# Fitting an antibody to the cyclin-dependent kinases regulatory subunit

This site on the eukaryotic cyclin-dependent kinases regulatory subunit poses a mixed chemical problem. Its strands expose methionine, isoleucine, leucine and histidine, while the surrounding loops set aromatic rings among charged and polar groups. A binder has to cover nonpolar surface while compensating any polar group that it takes away from water.

Target sequence: MAHKQIYYSDKYFDEYYEYRHVMLPRELSKQVPKTHLMSEEEWRRLGVQQSLGWVHYMIHEPEPHILLFRRPLPKDQQK

Starting antibody Fv: VH: QVQLQQSGPELVKPGASVKISCKASGYIFILSSMSWVKQRPGEGPEWIGRIEVLLGIISSTGKFKDKATLTADKSSNTAYIHLSSLTSEDSAVYFCARALDDGGFAYWGQGTTLTVSS VL: DIQMTQSPASLSASVGEAVTITCRLSENVYSFLAWYQQKQGKSPQLLVYRASSLAEGVPSRFSGSGSGTQFSLKINSLQPEDFGTYYCQHYYRNTSTFGGGTKLEIK

Structure prediction before any mutation:
């Protein structure tokens, strides 16, 4: 069966950011803008629910229905 | 139900290469990372590295940088570790393992025994 | 490199006793620490994650505590099935390291 809900990936990290991917069901993925990265208001309108500070920072064209998010690590975890 | 099924045992000669597979099921593979762990007889586990499946981003220790290459095949839900220039010190059990979000390694493969022998 | 020291290296105790295993780290890993049990010939099994959260199916006689650079695993009222080797593991940021292990033998 095609999935009907939003899935949230495990996080991974680099020196400055934490990262998360969000997989949209087919219906919602049709509403993703092809011309710009979404604002917080835009991706919350799609139903993505996550804490503050996450930025839609890149489009991964092979899987455009998977949204790529990052946010800065807390200051006390940065090198 | 999450399952990690590894390829079978390997007996190889020094200087050869080997590729160990870890087939994942019961979760969304493309949204996950896979770690690999080495354990020699009588010793504790040693983390080799991790591959983030969607983008292919690898984190690893420097010790394994020139020894191990991590890859993933999104279409077959399979992660791989390629070990090169094998010596007797590479003889060990190799595990794949998956962490839960914000947690430790909750799921482990059954292990693959590699024996490097003349 | 975050160095980890696990102690004791081995331990013998009787059924019904309580034991404590410690893990010390050279750097602050906050609460990104896990504990595992490994039976001979088997994969490790997760006991505790985030320093103090029990993994699914783990009996309540296991508990983890600590934060930062010092952590403990306590087993109350040891059972025969608790023998094996125990490992701590940090998973802070983009790397991970396991402790050297504690062999627990049941008298």
């Amino acid at each position: 069966m095609a999935h009907k809900q939003i899935y949230y990936s495990d996080k991974y990290f680099d020196e400055y950011y934490e990262y998360r991917h969000v997989m949209l069901p087919r219906e919602l993925s049709k509403q993703v803008p092809k011309t710009h990265l979404m604002s917080e208001e835009e991706w919350r309108r799609l139903g993505v629910q996550q804490s503050l500070g996450w930025v839609h920072y890149m489009i991964h064209e092979p899987e455009p229905h998977i949204l790529l998010f990052r946010r800065p690590l807390p200051k006390d975890q940065q090198k | 139900q999450v399952q990690l099924q590894q390829s079978g045992p390997e007996l190889v000669k020094p200087g050869a290469s080997v590729k160990i597979s870890c087939k994942a099921s019961g979760y969304i593979f493309i949204l996950s990372s896979m770690s690999w762990v080495k354990q020699r007889p009588g010793e504790g586990p040693e983390w080799i590295g991790r591959i983030e499946v969607l983008l292919g981003i690898i984190s690893s220790t420097g010790k394994f940088k020139d020894k191990a290459t991590l890859t993933a095949d999104k279409s077959s839900n399979t992660a791989y570790i390629h070990l090169s220039s094998l010596t007797s010190e590479d003889s060990a059990v190799y595990f794949c393992a998956r962490a839960l979000d914000d947690g430790g390694f909750a799921y482990w493969g059954q292990g693959t025994t590699l024996t490097v022998s003349s | 490199d975050i160095q980890m020291t696990q102690s004791p290296a081995s331990l013998s105790a009787s059924v019904g006793e309580a034991v404590t295993i410690t893990c010390r780290l050279s750097e602050n890993v906050y609460s990104f620490l896990a504990w595992y049990q490994q039976k001979q010939g088997k994969s490790p099994q997760l006991l505790v994650y985030r320093a103090s959260s029990l993994a699914e199916g783990v009996p309540s006689r296991f508990s983890g505590s600590g934060s930062g650079t010092q952590f403990s695993l306590k087993i109350n009222s040891l059972q025969p099935e608790d023998f094996g080797t125990y490992y701590c593991q940090h998973y802070y940021r983009n790397t991970s390291t396991f402790g050297g292990g504690t062999k627990l033998e049941i008298k």

All structures and binding changes here are computed predictions, not laboratory measurements. Antibody residues carry H: or L: for the heavy or light chain, and target residues have no prefix. Numbering runs sequentially along each chain.

At the start, H:I28, H:I30 and H:L31 of CDR-H1 cover Y7, S9, M23, E63 and I66. CDR-H2 lies alongside, around Y12, H21 and H60. CDR-H3 meets D10 and K11, and the light chain reaches E15, D76 and Q77. Each trial mutates the working design, the best so far, and is compared with it.

## Trial 1: H:L31Y + H:L55M

H:L31Y + H:L55M underperforms severely in silico. H:L31 normally sits among Y7, S9, M23 and I66, while H:L55 in CDR-H2 touches M58, H60 and L68. The mutant cannot be placed reliably on the target. Tyrosine may be too bulky, but its effect is inseparable from the methionine's.

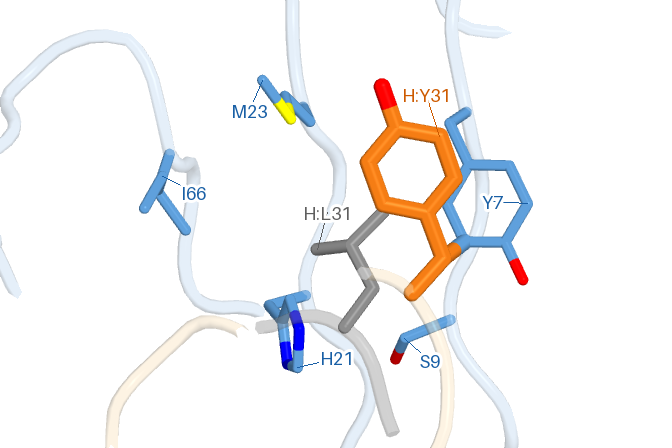
H:L31Y, with the old side chain gray, the new one orange, and target residues Y7, S9, H21, M23 and I66 blue. Throughout, dashed lines are the polar contacts of just the one model drawn; the text goes by what most predictions agree on, which may be fewer bonds.

## Trial 2: H:L31P

With H:L31P alone, the modelled interface deteriorates sharply. Again no dependable arrangement emerges. Proline lacks leucine's reach and constrains the backbone, so it may both vacate the patch around M23 and I66 and distort CDR-H1.

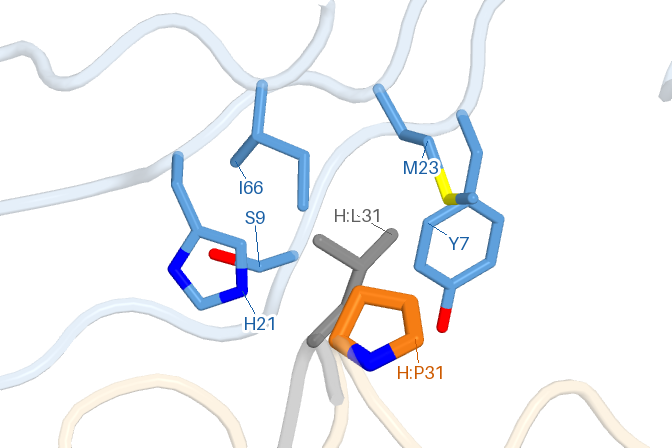
H:L31P beside target residues Y7, S9, H21, M23 and I66.

## Trial 3: H:D101S

H:D101S outperforms the start in silico and is carried forward. The CDR-H3 aspartate holds its negative charge close to that of D10. Serine keeps the backbone-mediated hydrogen bonds with D10 and K11, adds a side-chain bond to D10 and touches F13, while H:L100 settles against D10. Replacing a repelling charge with a hydrogen-bond donor probably explains the gain.

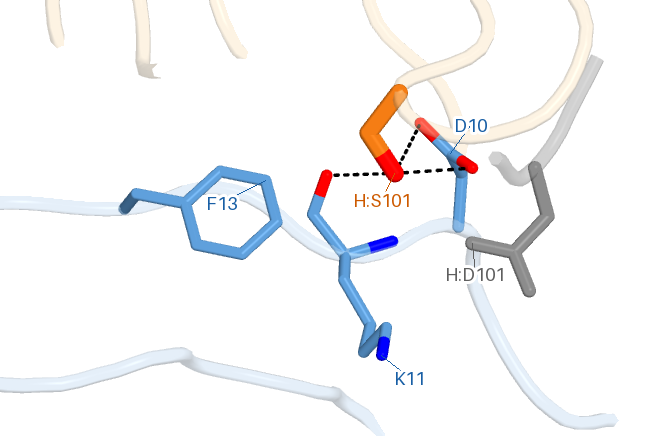
H:D101S with target residues D10, K11 and F13, the old binder overlaid on the new pose.

## Trial 4: L:Y92F + L:N94T

L:Y92F + L:N94T leaves the modelled interface about level and is not kept. In CDR-L3, removing the tyrosine hydroxyl costs a hydrogen bond to the Q77 backbone, and threonine touches D14 instead of bonding to the F13 backbone. Some CDR-H3 contacts also lapse, so the lost interactions appear dispensable or compensated.

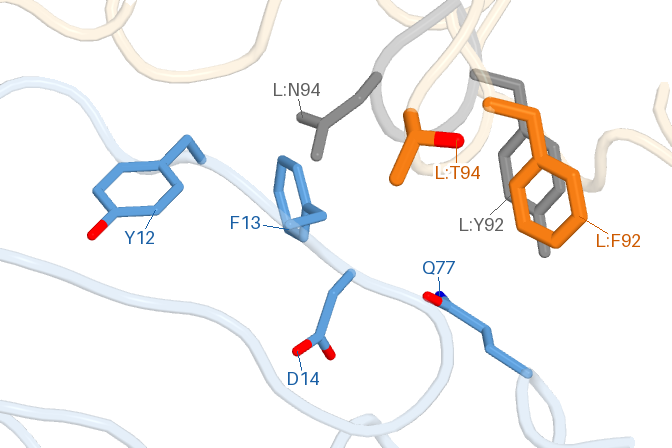
L:Y92F and L:N94T near target residues Y12, F13, D14 and Q77.

## Trial 5: H:L31S + L:Y92E

H:L31S + L:Y92E underperforms in silico. Serine gives up leucine's nonpolar contacts and makes a backbone hydrogen bond with D10, while neighbouring H:I30 moves from E63 and I66 to H21 and M23. L:E92 loses the bond to Q77 and finds no lasting partner. Lost packing could be responsible, as could an acid placed near the D76 region.

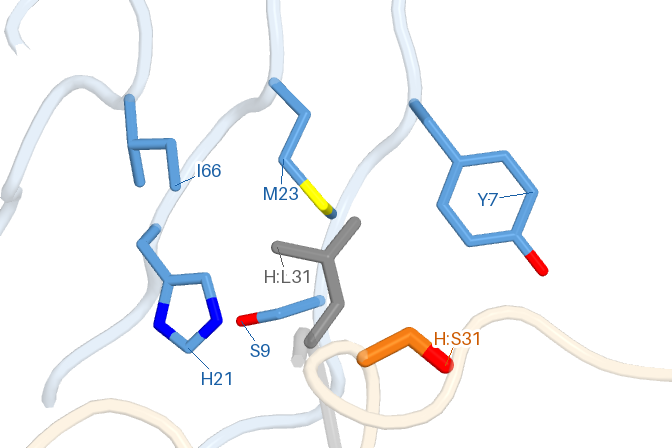
H:L31S among target residues Y7, S9, H21, M23 and I66.

## Trial 6: H:L31H + H:L54T

The modelled interface deteriorates greatly with H:L31H + H:L54T. Histidine bonds to the backbones of Y8 and D10 instead of covering M23 and I66. In CDR-H2, H:L54 spans H21, H60, E63 and I66, whereas threonine reaches only H21. H:I30 also leaves I66. The new hydrogen bonds seem a poor exchange for nonpolar coverage.

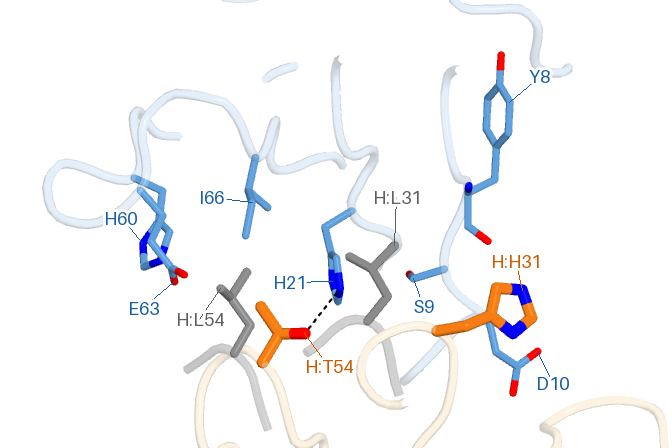
H:L31H and H:L54T with target residues Y8, S9, D10, H21, H60, E63 and I66.

## Trial 7: H:E52R + H:L54Q

H:E52R + H:L54Q underperforms by a wide margin in silico. H:E52 in CDR-H2 ordinarily rests against Y12 and hydrogen-bonds to H21. Arginine reverses its charge and adds length, while glutamine makes the nearby leucine position polar. Either could be disruptive, but the predicted placement is too uncertain to show how.

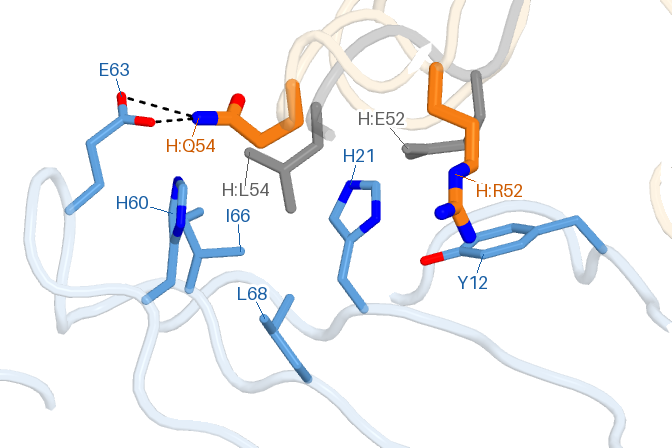
H:E52R and H:L54Q near target residues Y12, H21, H60, E63, I66 and L68.

## Trial 8: H:L55P + L:N94Y

H:L55P + L:N94Y makes the modelled interface much worse. In the working design, H:L55 lies against H21, H60 and L68; proline meets Y12 instead. L:Y94 exchanges F13 for D14, and both H:I30 and H:L31 lose I66. Proline may reshape CDR-H2 and displace the adjacent loop, though the tyrosine could contribute.

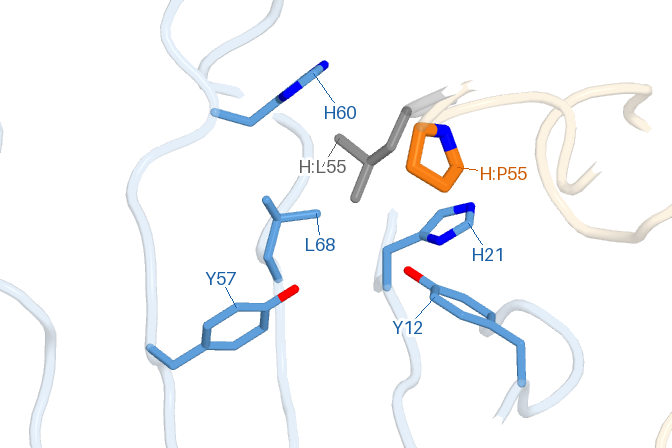
H:L55P beside target residues Y12, H21, Y57, H60 and L68.

## Trial 9: H:S101K + L:R93M

In silico, H:S101K + L:R93M underperforms. Lysine only grazes S9 and D10, losing serine's hydrogen bonds to D10 and K11. In CDR-L3, methionine touches E15 and L73 instead of bonding to the Q77 backbone. A positive charge looks attractive beside D10, but lysine may be too long to use it from here.

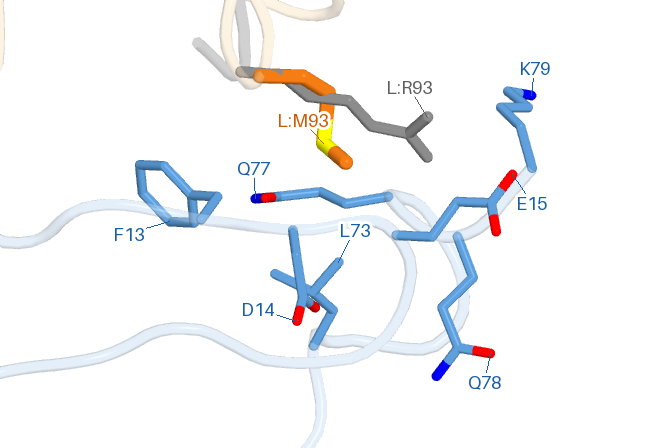
L:R93M with target residues F13, D14, E15, L73 and Q77 to K79.

## Trial 10: H:L100K

H:L100K performs on a par with the working design in silico and is set aside. The CDR-H3 leucine rests against D10, whereas lysine scarcely reaches it. H:S101 loses its contacts with K11 and F13, perhaps offset by new ones from H:E52 to H21, L:F32 to F13 and L:R93 to E15.

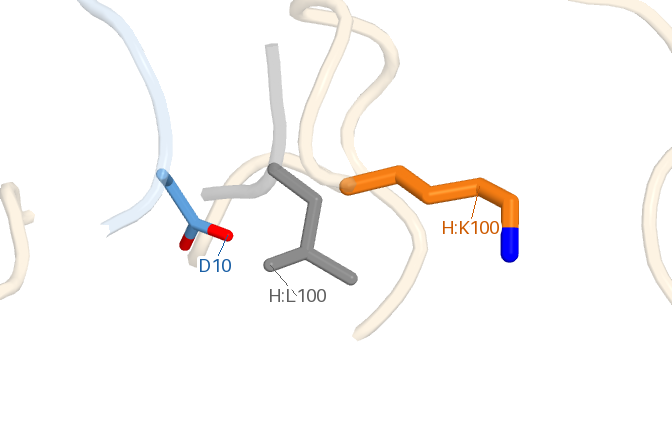
H:L100K next to target residue D10.

## Trial 11: H:L55F + L:Y30R

With H:L55F + L:Y30R, the modelled interface deteriorates steeply. Locally, little explains this: phenylalanine retains H21, H60 and L68, and arginine in CDR-L1 replaces a bond to the D76 backbone with a salt bridge. However, H:I30 and H:L31 both lose I66. The larger ring may shift the heavy chain, although the pairing leaves the cause open.

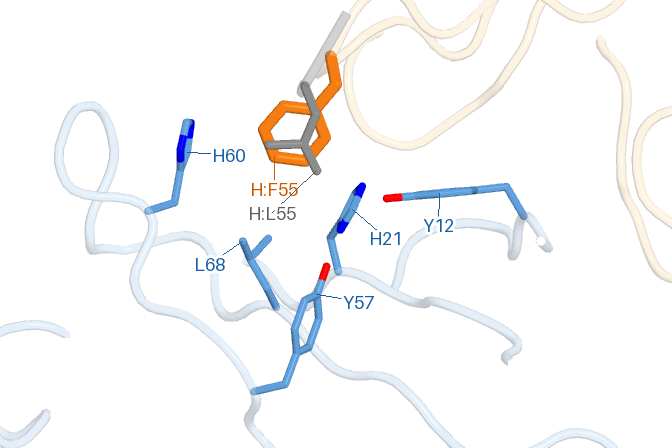
H:L55F among target residues Y12, H21, Y57, H60 and L68.

## Trial 12: H:E52V + H:L100K

H:E52V + H:L100K makes no clear difference in silico, so the working design stands. Valine keeps the Y12 contact but cannot hydrogen-bond to H21. Lysine now forms a salt bridge with D10, and the H:L54 backbone bonds to H60. Since H:L100K alone is also neutral, the glutamate's bond appears expendable.

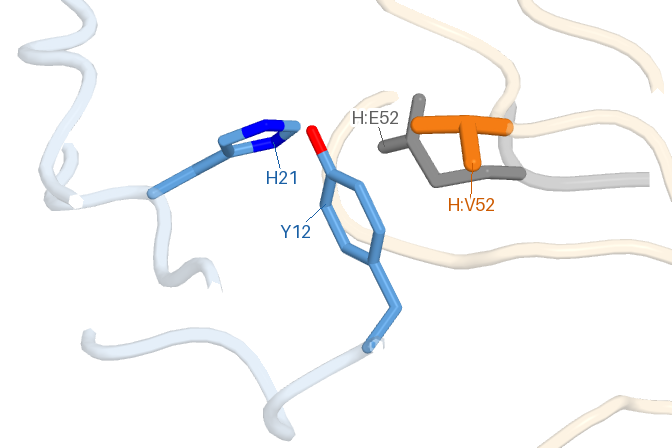
H:E52V with target residues Y12 and H21.

## Trial 13: H:L54W + L:Y30N

H:L54W + L:Y30N underperforms heavily in silico. Tryptophan keeps leucine's partners and adds L68, but H:I30 and H:L31 again come off I66. Asparagine loses the tyrosine's hold on D76 and Q77. Crowding on the heavy-chain side, lost contact on the light-chain side, or both may be responsible.

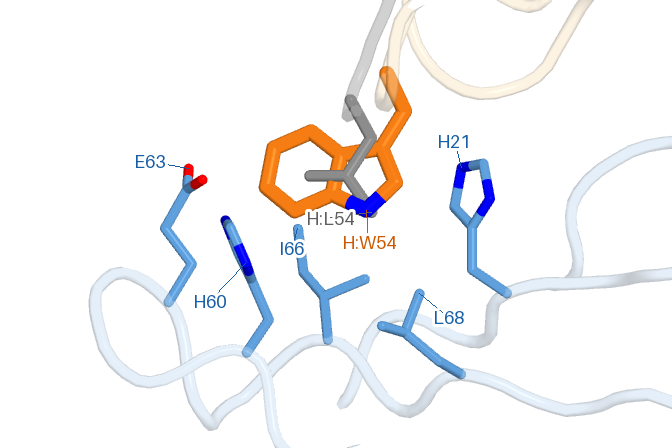
H:L54W beside target residues H21, H60, E63, I66 and L68.

## Trial 14: H:L100K + L:F32W

The modelled interface improves with H:L100K + L:F32W, and both mutations join the working design. In CDR-L1, phenylalanine only brushes Q77. Tryptophan lies against D76 and Q77 and hydrogen-bonds to the D76 backbone, as its indole NH allows. L:R50 gains a salt bridge with D76, and L:Y92 engages Q77 and Q78, although H:S101 and L:Y30 lose some contact.

H:K100 hardly meets D10. Because that mutation alone is neutral in trial 10, the gain points to tryptophan, at least in the lysine's presence.

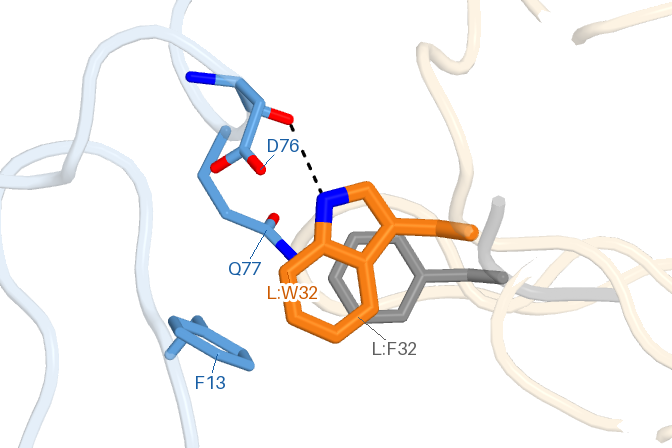
L:F32W with target residues F13, D76 and Q77.

## Trial 15: H:L31T + H:A99R

H:L31T + H:A99R falls far below the working design in silico. Threonine trades leucine's packing for a backbone bond with D10, and H:I30 and H:L54 lose E63. In CDR-H3, arginine makes as little contact with D10 as alanine does. Threonine is plausibly too short and polar, though the arginine's bulk may also matter.

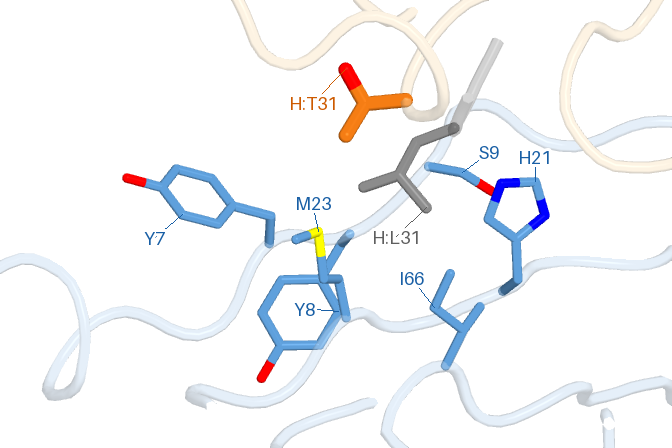
H:L31T near target residues Y7, Y8, S9, H21, M23 and I66.

## Trial 16: H:E52V + L:Y92F

H:E52V + L:Y92F outperforms the working design in silico and replaces it. Valine stays against Y12 without the bond to H21, which H:L55 now touches. Phenylalanine gives up the bond to the Q78 backbone and lies against Q77 and K79. H:S101 regains its bond to K11, and L:Y30 bonds to the K75 backbone.

Removing polar groups may lower the cost of shedding water. Each mutation has appeared in a neutral pair, however, so the benefit may depend on their combination or on the changed background.

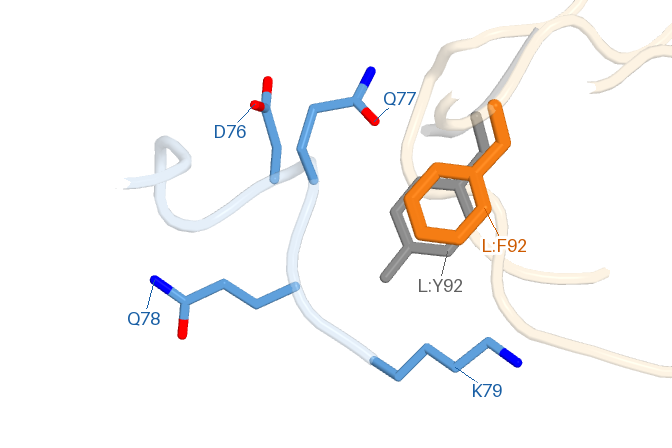
L:Y92F beside target residues D76, Q77, Q78 and K79.

## Trial 17: H:L31K + H:L55M

The modelled interface deteriorates with H:L31K + H:L55M. Lysine touches Y8, S9 and M23 and makes a backbone bond with D10, but loses Y7 and I66. Methionine retains only L68, and H:I30 leaves E63 and I66. Both flexible chains seem to replace branched leucine only partly, and their effects cannot be separated.

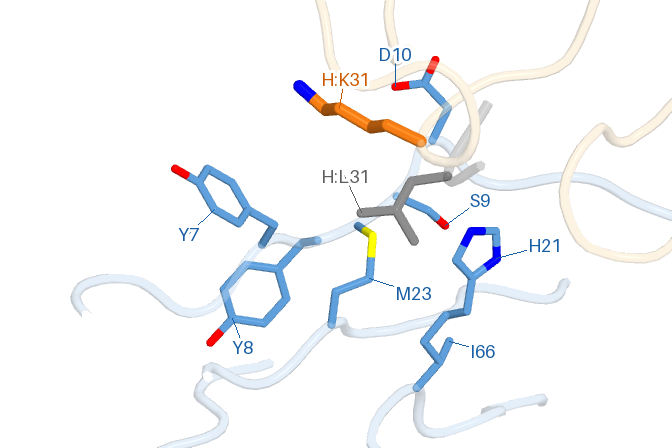
H:L31K among target residues Y7 to D10, H21, M23 and I66.

## The resulting design: H:E52V + H:L100K + H:D101S + L:F32W + L:Y92F

The overall best is the design from trial 16, which far outperforms the start in silico and has a confidently predicted interface.

Final sequence: VH: QVQLQQSGPELVKPGASVKISCKASGYIFILSSMSWVKQRPGEGPEWIGRIVVLLGIISSTGKFKDKATLTADKSSNTAYIHLSSLTSEDSAVYFCARAKSDGGFAYWGQGTTLTVSS VL: DIQMTQSPASLSASVGEAVTITCRLSENVYSWLAWYQQKQGKSPQLLVYRASSLAEGVPSRFSGSGSGTQFSLKINSLQPEDFGTYYCQHYFRNTSTFGGGTKLEIK

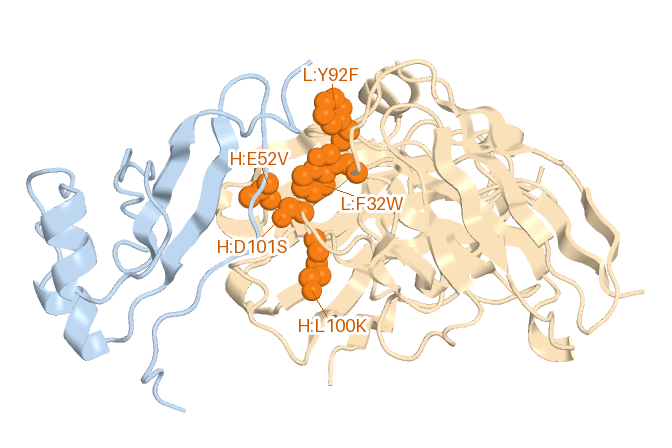
The whole final complex, with the target pale blue, the binder pale orange and side chains that differ from the start as orange spheres.

## What this target wants from a binder

The predictions favor medium-sized aliphatic side chains over the target's strands: H:I30, H:L31 and H:L54 around I66, and H:L55 against H21, H60 and L68. Every design that replaces one of these leucines underperforms, although only H:L31P is tested alone. A recurring warning sign is CDR-H1 slipping off E63 and I66, even when new hydrogen bonds appear.

Beside D10, the predictions favor a small, neutral donor, H:S101, over an acid. Along the loop from K75 to K79, they favor aromatic contact from L:Y30, L:W32 and L:F92, with tryptophan also bonding to the backbone. H:V52 against Y12 helps in combination with L:F92, while H:K100 is tolerated without a demonstrated benefit.

The changes to avoid are proline, polar groups or large rings in place of the leucines over the strands, and a negative charge facing D10. An added salt bridge is no assurance of better predicted binding, particularly when the nonpolar contacts shift.